Side-chain preferences of a nanobody modelled against glutathione S-transferase AN1595

The target is the GST C-terminal domain of glutathione S-transferase AN1595 from Emericella nidulans.

Target sequence: SSLDFVQIIRWISFTNTDVVTRMASWVRPLIGYTPYSKEEVLKAQQQTTQAIGVFEDSLRDRKYLVGDRLTLADIMCVSLVSFGFAQIFDKEWREAFPYFSGWYMMVMHLPIMKAVVEEVPFVEEGLPNAPP

Starting nanobody, numbered sequentially along the chain: QVQLQESGGGLVQAGGSLRLSCAASGTTFSIDVMGWYRQAPGKERELVASILDDGTTNYADSVKGRFTISRDNAKNTVYLQMNSLKPEDTAVYYCAVAREDSWSPLLFSVYWGQGTQVTVSS

A model of the two together, with the target as the first chain:
């Protein structure tokens, strides 16, 4: 529906603007691409965590981001956050986000995603907040 | 796709030197960041040194003046020259390379080597 389409665009836009930017600020100093500051990395981590809280709250009582079926919102957002699951959304961090993490694993293991993803990122220990 | 082959680890006496090498293969695209991490028993993995494709380097404070990172972009190979080695440098050293994602350029794909043991005896 038109309302569903608006919600799909809203999720994709939110993820690209609020989540991707924060994840980048968290990761880039830790791989030595930008200058490192423990406080700035902590800030980026907190901001990312807050943004993921939006996913967690929504996914508490729903299987998919929009409506009751898979949409482009799930496919696009899961692909973007997979960079987090590869590097910083580690086992300890994921304990606070069971619905988000459950949704991620569910979507990434759907047949349509398995056709293009050989190995689902799901890091055990993420990049530590330490200087490069 | 991307494969990392590390070499150069081993046993050395304090004050000695080692040179680690890591070649990235299976890619025709440039690598934006190459680096070395280490993990000692009971400690978290830490970045030792990194080098960008333009030659900009970063070093952990504990290794400044003793370790030198360099890269050969034609061979997609990164090197770590480790001089004046100390027992506290004992760790498994991991090569890592990172590339900006083509579709989401703020994000990086990071690839890890298997690690090579460096042991510095007193």
């Amino acid at each position: 529906s038109s309302l569903d389409f608006v919600q799909i665009i809203r999720w994709i836009s939110f993820t690209n603007t609020d989540v991707v930017t924060r994840m980048a600020s968290w990761v880039r100093p830790l791989i030595g691409y930008t200058p490192y500051s423990k406080e700035e990395v902590l800030k980026a981590q907190q901001q990312t965590t807050q943004a993921i809280g939006v996913f967690e709250d929504s996914l508490r009582d729903r299987k998919y981001l929009v409506g009751d079926r898979l949409t482009l919102a799930d496919i696009m957002c899961v692909s973007l956050v997979s960079f987090g699951f590869a590097q910083i959304f580690d086992k300890e961090w994921r304990e606070a986000f069971p619905y988000f993490s459950g949704w991620y694993m569910m979507v990434m293991h759907l047949p349509i995603m398995k056709a293009v993803v050989e190995e689902v990122p799901f890091v055990e220990e993420g990049l530590p907040n330490a200087p490069p | 796709q991307v494969q990392l082959q590390e070499s150069g680890g081993g046993l050395v006496q304090a004050g000695g030197s080692l040179r680690l090498s890591c070649a990235a293969s299976g890619t025709t695209f440039s690598i934006d960041v190459m680096g070395w991490y280490r993990q000692a028993p009971g400690k978290e993995r830490e970045l030792v040194a990194s080098i960008l494709d333009d030659g900009t380097t970063n070093y952990a404070d504990s290794v400044k003046g003793r370790f030198t990172i360099s890269r050969d972009n034609a061979k997609n190979t990164v090197y770590l020259q480790m001089n004046s080695l100390k027992p506290e440098d004992t760790a498994v050293y991991y090569c890592a390379v990172a590339r900006e994602d083509s579709w989401s350029p703020l994000l990086f794909s990071v690839y890890w080597g298997q690690g090579t043991q460096v042991t510095v005896s007193s």

Every structure and outcome described here comes from computational prediction, and none has been measured.

The first mutant carries A98V in the binder's CDR3 and is predicted to perform far worse against the target than the starting design. Ala98 only grazes the target's Ile31, and with valine the nanobody can no longer be placed reliably. The position may lack room for a branched side chain.

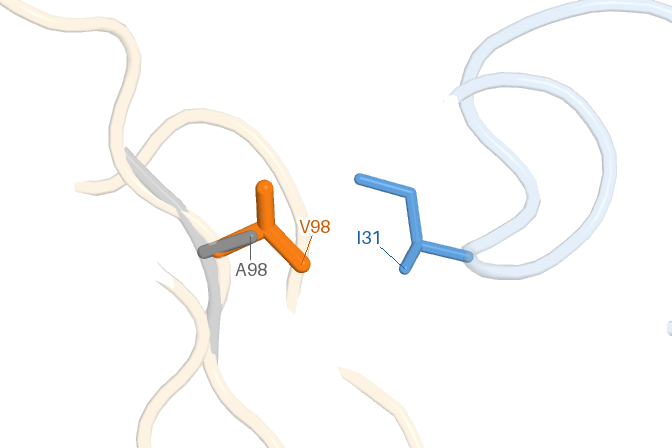
A98V is overlaid on the earlier pose beside target Ile31, with the old side chain in gray, the new one in orange and the target in blue. Here and below, any dashes link polar atoms that lie close in one sampled model; the description keeps to bonds found in a majority of the models.

If V33I in CDR1 and L52V in CDR2 were made together, binding would probably be compromised. Both original residues rest against the target's Tyr33. Ile33 keeps that contact and also reaches target Ile31, whereas the shorter Val52 hardly meets the tyrosine. Either mutation could be responsible, and the starting design remains the current lead.

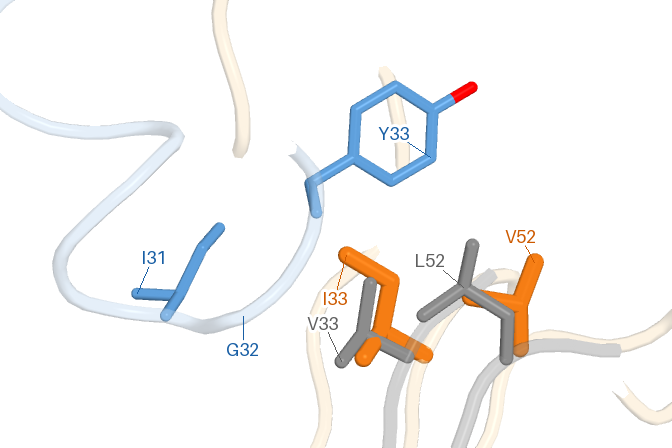
V33I and L52V are shown with target Ile31, Gly32 and Tyr33.

One would expect the CDR2 mutant S50Y to bind much more weakly than the current lead. Ser50 lies just within reach of the target's Ile31 and Gly32, and the tyrosine mutant has no dependable pose. An aromatic ring is plausibly too large to fit so near the target.

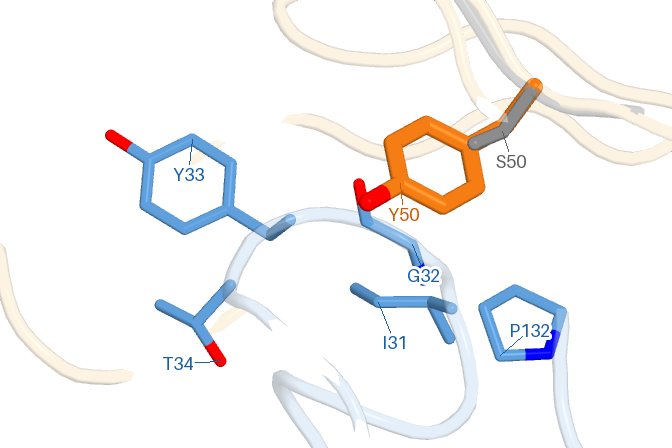
S50Y is overlaid on the earlier pose near target Ile31, Gly32, Tyr33, Thr34 and Pro132.

Judged against the current lead, L107G in CDR3 greatly diminishes predicted binding. Leu107 lies on a hydrophobic patch formed by the target's helical residues Val20, Met23 and Phe83. With glycine no convincing complex forms, probably because the patch is left uncovered and the loop becomes more flexible.

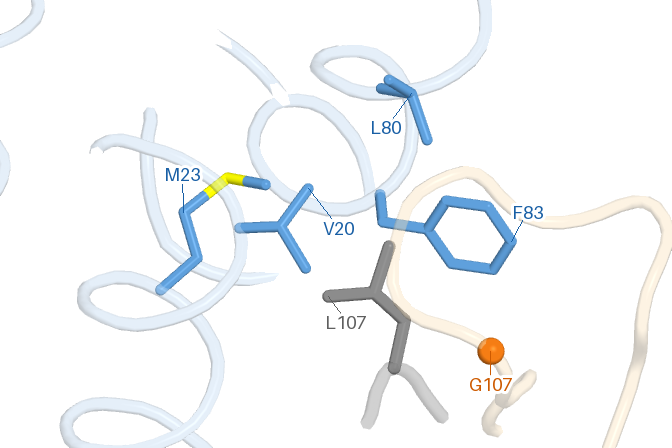
L107G is overlaid on the earlier pose with target Val20, Met23, Leu80 and Phe83.

The CDR3 double mutant D101E and L107S is predicted to perform far worse than the current lead. Asp101 and Leu107 both contact the target's Phe83, and without them the binding mode is uncertain. A small polar serine should be a poor match for the hydrophobic patch, consistent with the glycine result, although Glu101 may contribute.

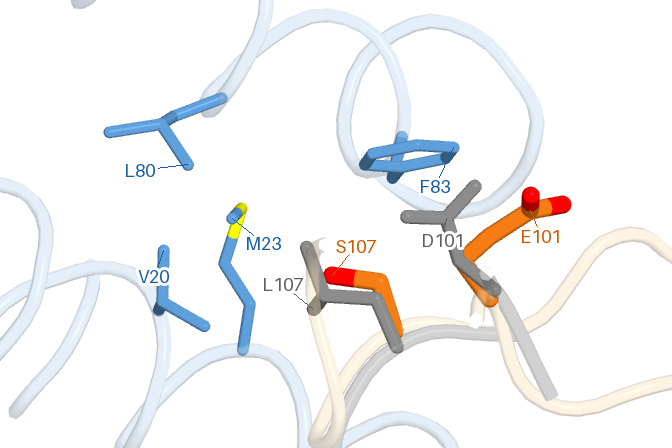
L107S and D101E are shown with target Val20, Met23, Leu80 and Phe83.

If S104V and V110I were made in CDR3, binding would probably be improved. Ser104 only brushes the target's Leu80, whereas Val104 packs against it. Ile110 retains the valine's contact with target Gln87 and adds Ile31. Elsewhere, binder Leu107 gains target Ala24, and binder Glu100 loses its hydrogen bond to target Tyr33. Greater burial of nonpolar surface seems to outweigh that loss, though neither mutation can be credited alone. This mutant becomes the current lead.

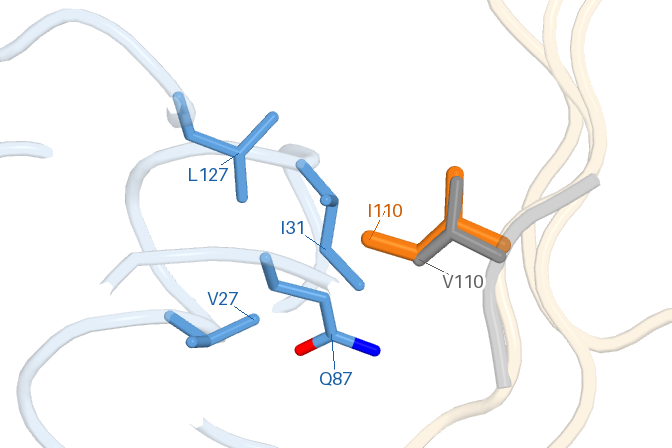
V110I is shown with target Val27, Ile31, Gln87 and Leu127.

One would expect a mutant with D101E and I110S to bind much more weakly than this new lead. Beforehand, Asp101 touches the target's Phe83, and Ile110 its Ile31 and Gln87; afterwards there is no reliable pose. Serine would give up the nonpolar packing at position 110, but its effect cannot be separated from that of the glutamate.

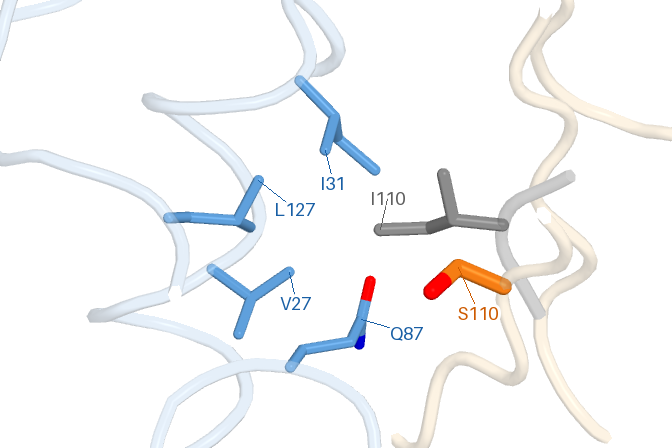
I110S is shown with target Val27, Ile31, Gln87 and Leu127.

Relative to the current lead, L52D with D101E sharply diminishes predicted binding. The contacts of Leu52 with target Tyr33 and of Asp101 with target Phe83 give way to an ill-defined complex. Replacing leucine with a carboxylate beside an aromatic ring is plausibly costly. D101E has now appeared in three poor mutants, always with a partner, so its own effect is unresolved.

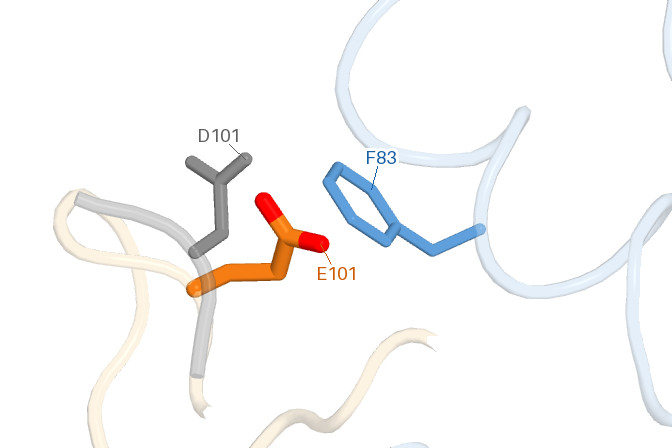
D101E is overlaid on the earlier pose beside target Phe83.

The single mutant D101S is predicted to perform better against the target than the current lead. Ser101 still touches the target's Phe83, and binder Trp103 now settles onto target Ser79, Leu80 and Phe83, while binder Leu106 loses its packing with target Val20. Removing a charge from this largely nonpolar surface may let the loop seat its tryptophan. D101S is carried forward.

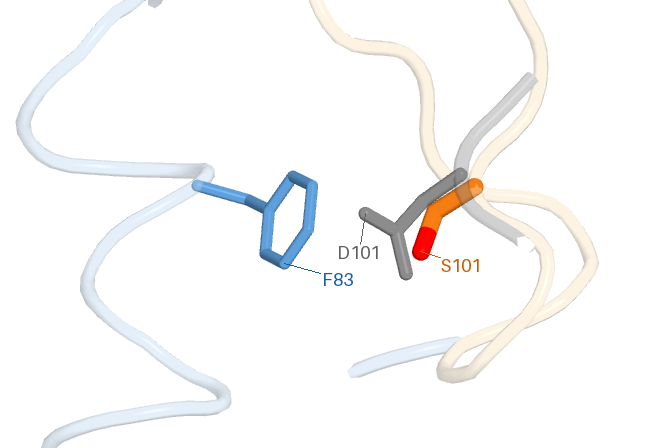
D101S is shown beside target Phe83.

If W103L were then made in CDR3, binding would probably suffer. Trp103 spans the target's Ser79, Leu80 and Phe83, but leucine makes no consistent contact with the target. Hydrophobicity alone appears insufficient here without the reach and broad face of the indole ring.

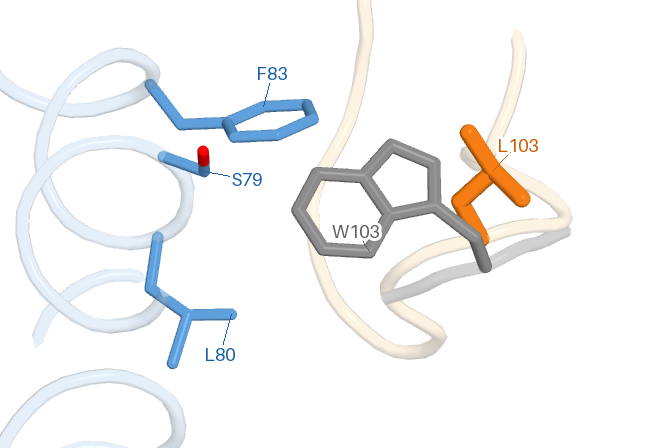
W103L is shown with target Ser79, Leu80 and Phe83.

One would expect the mutant combining S50T in CDR2 and L106D in CDR3 to bind more tightly than the current lead. Thr50 sits against the target's Gly32, which serine scarcely reaches. Leu106 only skims target Thr21, Ala24 and Arg28, whereas Asp106 forms a salt bridge with that arginine. Binder Tyr37 also gains target Pro128, and binder Ile110 gains target Leu127. Closer packing and charge pairing may both help, and the two mutations enter the current lead together.

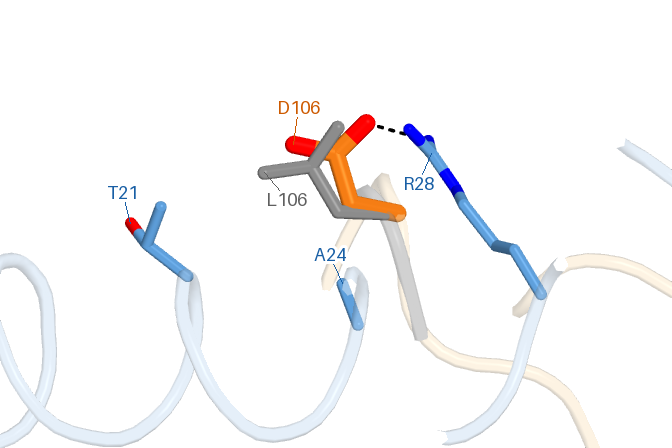
L106D is shown with target Thr21, Ala24 and Arg28.

Judged against that lead, F108I with I110L in CDR3 confers greatly diminished binding in the prediction. Phe108 nestles among the target's Arg28, Ile31 and Tyr33, and its backbone hydrogen bonds to target Gln87. Ile110 contacts target Gln87 and Leu127. The mutant cannot be positioned with confidence although both replacements are hydrophobic, suggesting that shape matters at one or both sites.

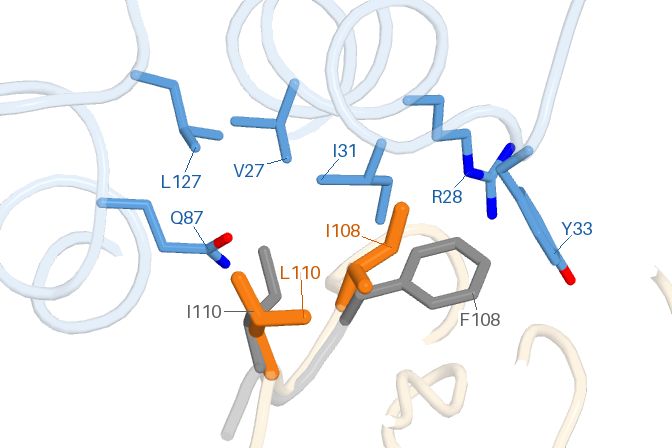
F108I and I110L are shown with target Val27, Arg28, Ile31, Tyr33, Gln87 and Leu127.

The mutant with T50I and F108T is predicted to fare far worse than the current lead. It has no well-defined pose to compare with the packing of Thr50 on target Gly32 and of Phe108 on target Arg28, Ile31 and Tyr33. Loss of the phenyl ring could explain this, as could a larger, nonpolar residue at position 50.

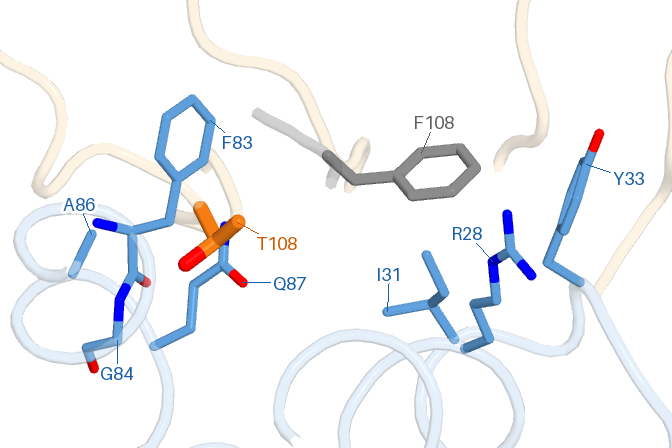
F108T is overlaid on the earlier pose among target residues including Arg28, Ile31, Tyr33 and Gln87.

If F108Y alone were made, binding would probably be severely compromised. Tyrosine keeps the ring and adds only a hydroxyl, yet no trustworthy complex emerges. The space bounded by the target's Arg28, Ile31 and Tyr33 may offer that group neither room nor a hydrogen-bonding partner.

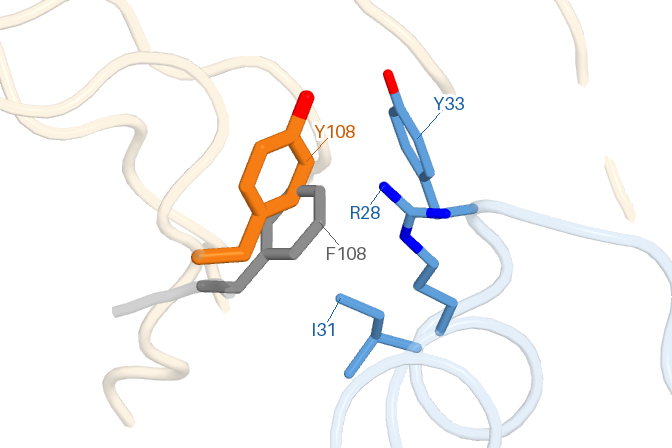
F108Y is overlaid on the earlier pose with target Arg28, Ile31 and Tyr33.

One would expect the T50V mutant to bind much more weakly than the current lead. Thr50 lies against the target's Gly32, and valine, despite its nearly identical shape, leaves the pose uncertain. Since serine is also tolerated and tyrosine is not, the position seems to need a small side chain with a hydroxyl. The contacts with the target do not show what that hydroxyl does.

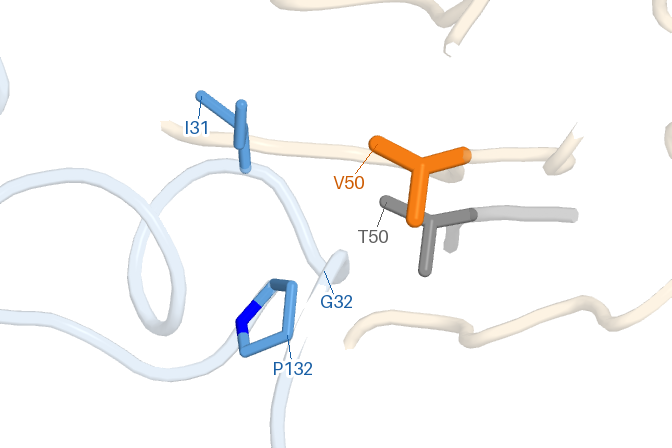
T50V is shown with target Ile31, Gly32 and Pro132.

Compared with the current lead, V33I on its own greatly diminishes predicted binding. As before, Ile33 keeps the valine's contact with target Tyr33 and adds target Ile31, but here binder Val104 loses a contact with target Phe83. The extra bulk may shift the nanobody and loosen CDR3, and it may also have contributed to the earlier decline alongside L52V.

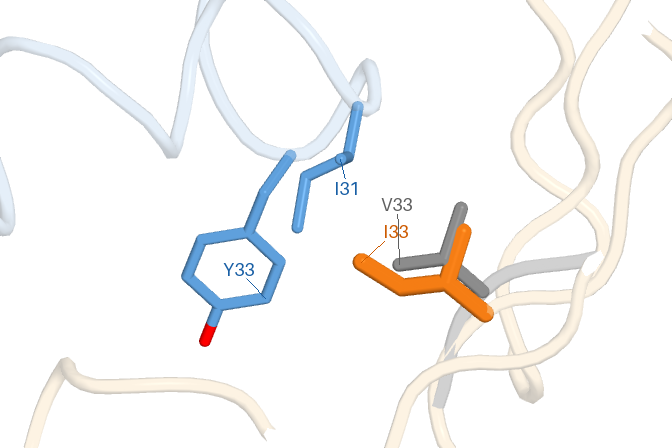
V33I is shown with target Ile31 and Tyr33.

The best design overall carries S50T, D101S, S104V, L106D and V110I. Its interface is modelled with confidence, and it is predicted to bind far better than the starting nanobody.

Final sequence: QVQLQESGGGLVQAGGSLRLSCAASGTTFSIDVMGWYRQAPGKERELVATILDDGTTNYADSVKGRFTISRDNAKNTVYLQMNSLKPEDTAVYYCAVARESSWVPDLFSIYWGQGTQVTVSS

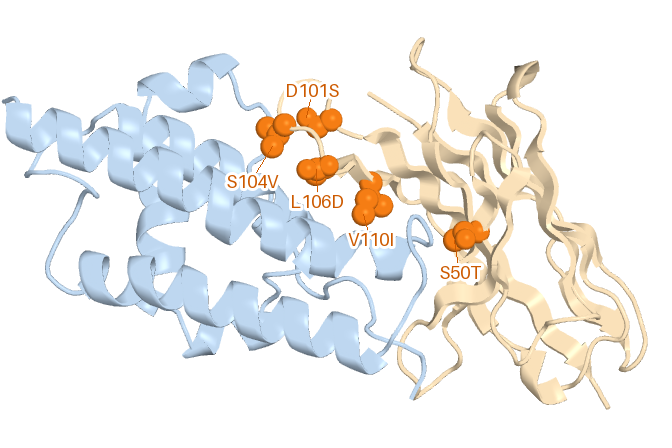
The final complex is shown with the target in pale blue, the binder in pale orange and the side chains that differ from the start as orange spheres.

The predictions favor a binder whose CDR3 covers the target's nonpolar helical surface around Val20, Met23, Leu80 and Phe83, using a large aromatic at 103, valine at 104 and leucine at 107, with a small neutral serine at 101. Binder Phe108 fits among target Arg28, Ile31 and Tyr33, Asp106 pairs with that arginine, and Ile110 reaches target Gln87 and Leu127. The benefits of Thr50, Val104, Asp106 and Ile110 are seen only in paired mutations. Outside CDR3, the target's Gly32 and Tyr33 are best met by a small hydroxyl-bearing residue at binder position 50 and valine at 33. The framework residues Tyr37, Arg45 and Trp112, never varied here, complete the interface at target Leu30 and the loop from Gly126 to Pro128.

The predictions disfavor added bulk at binder positions 33 and 98, a large or purely nonpolar residue at 50, and smaller side chains at 103 and 107. They also warn against assuming that a conservative exchange is safe, since V33I, T50V and F108Y each alter a single small group and each greatly weaken modelled binding.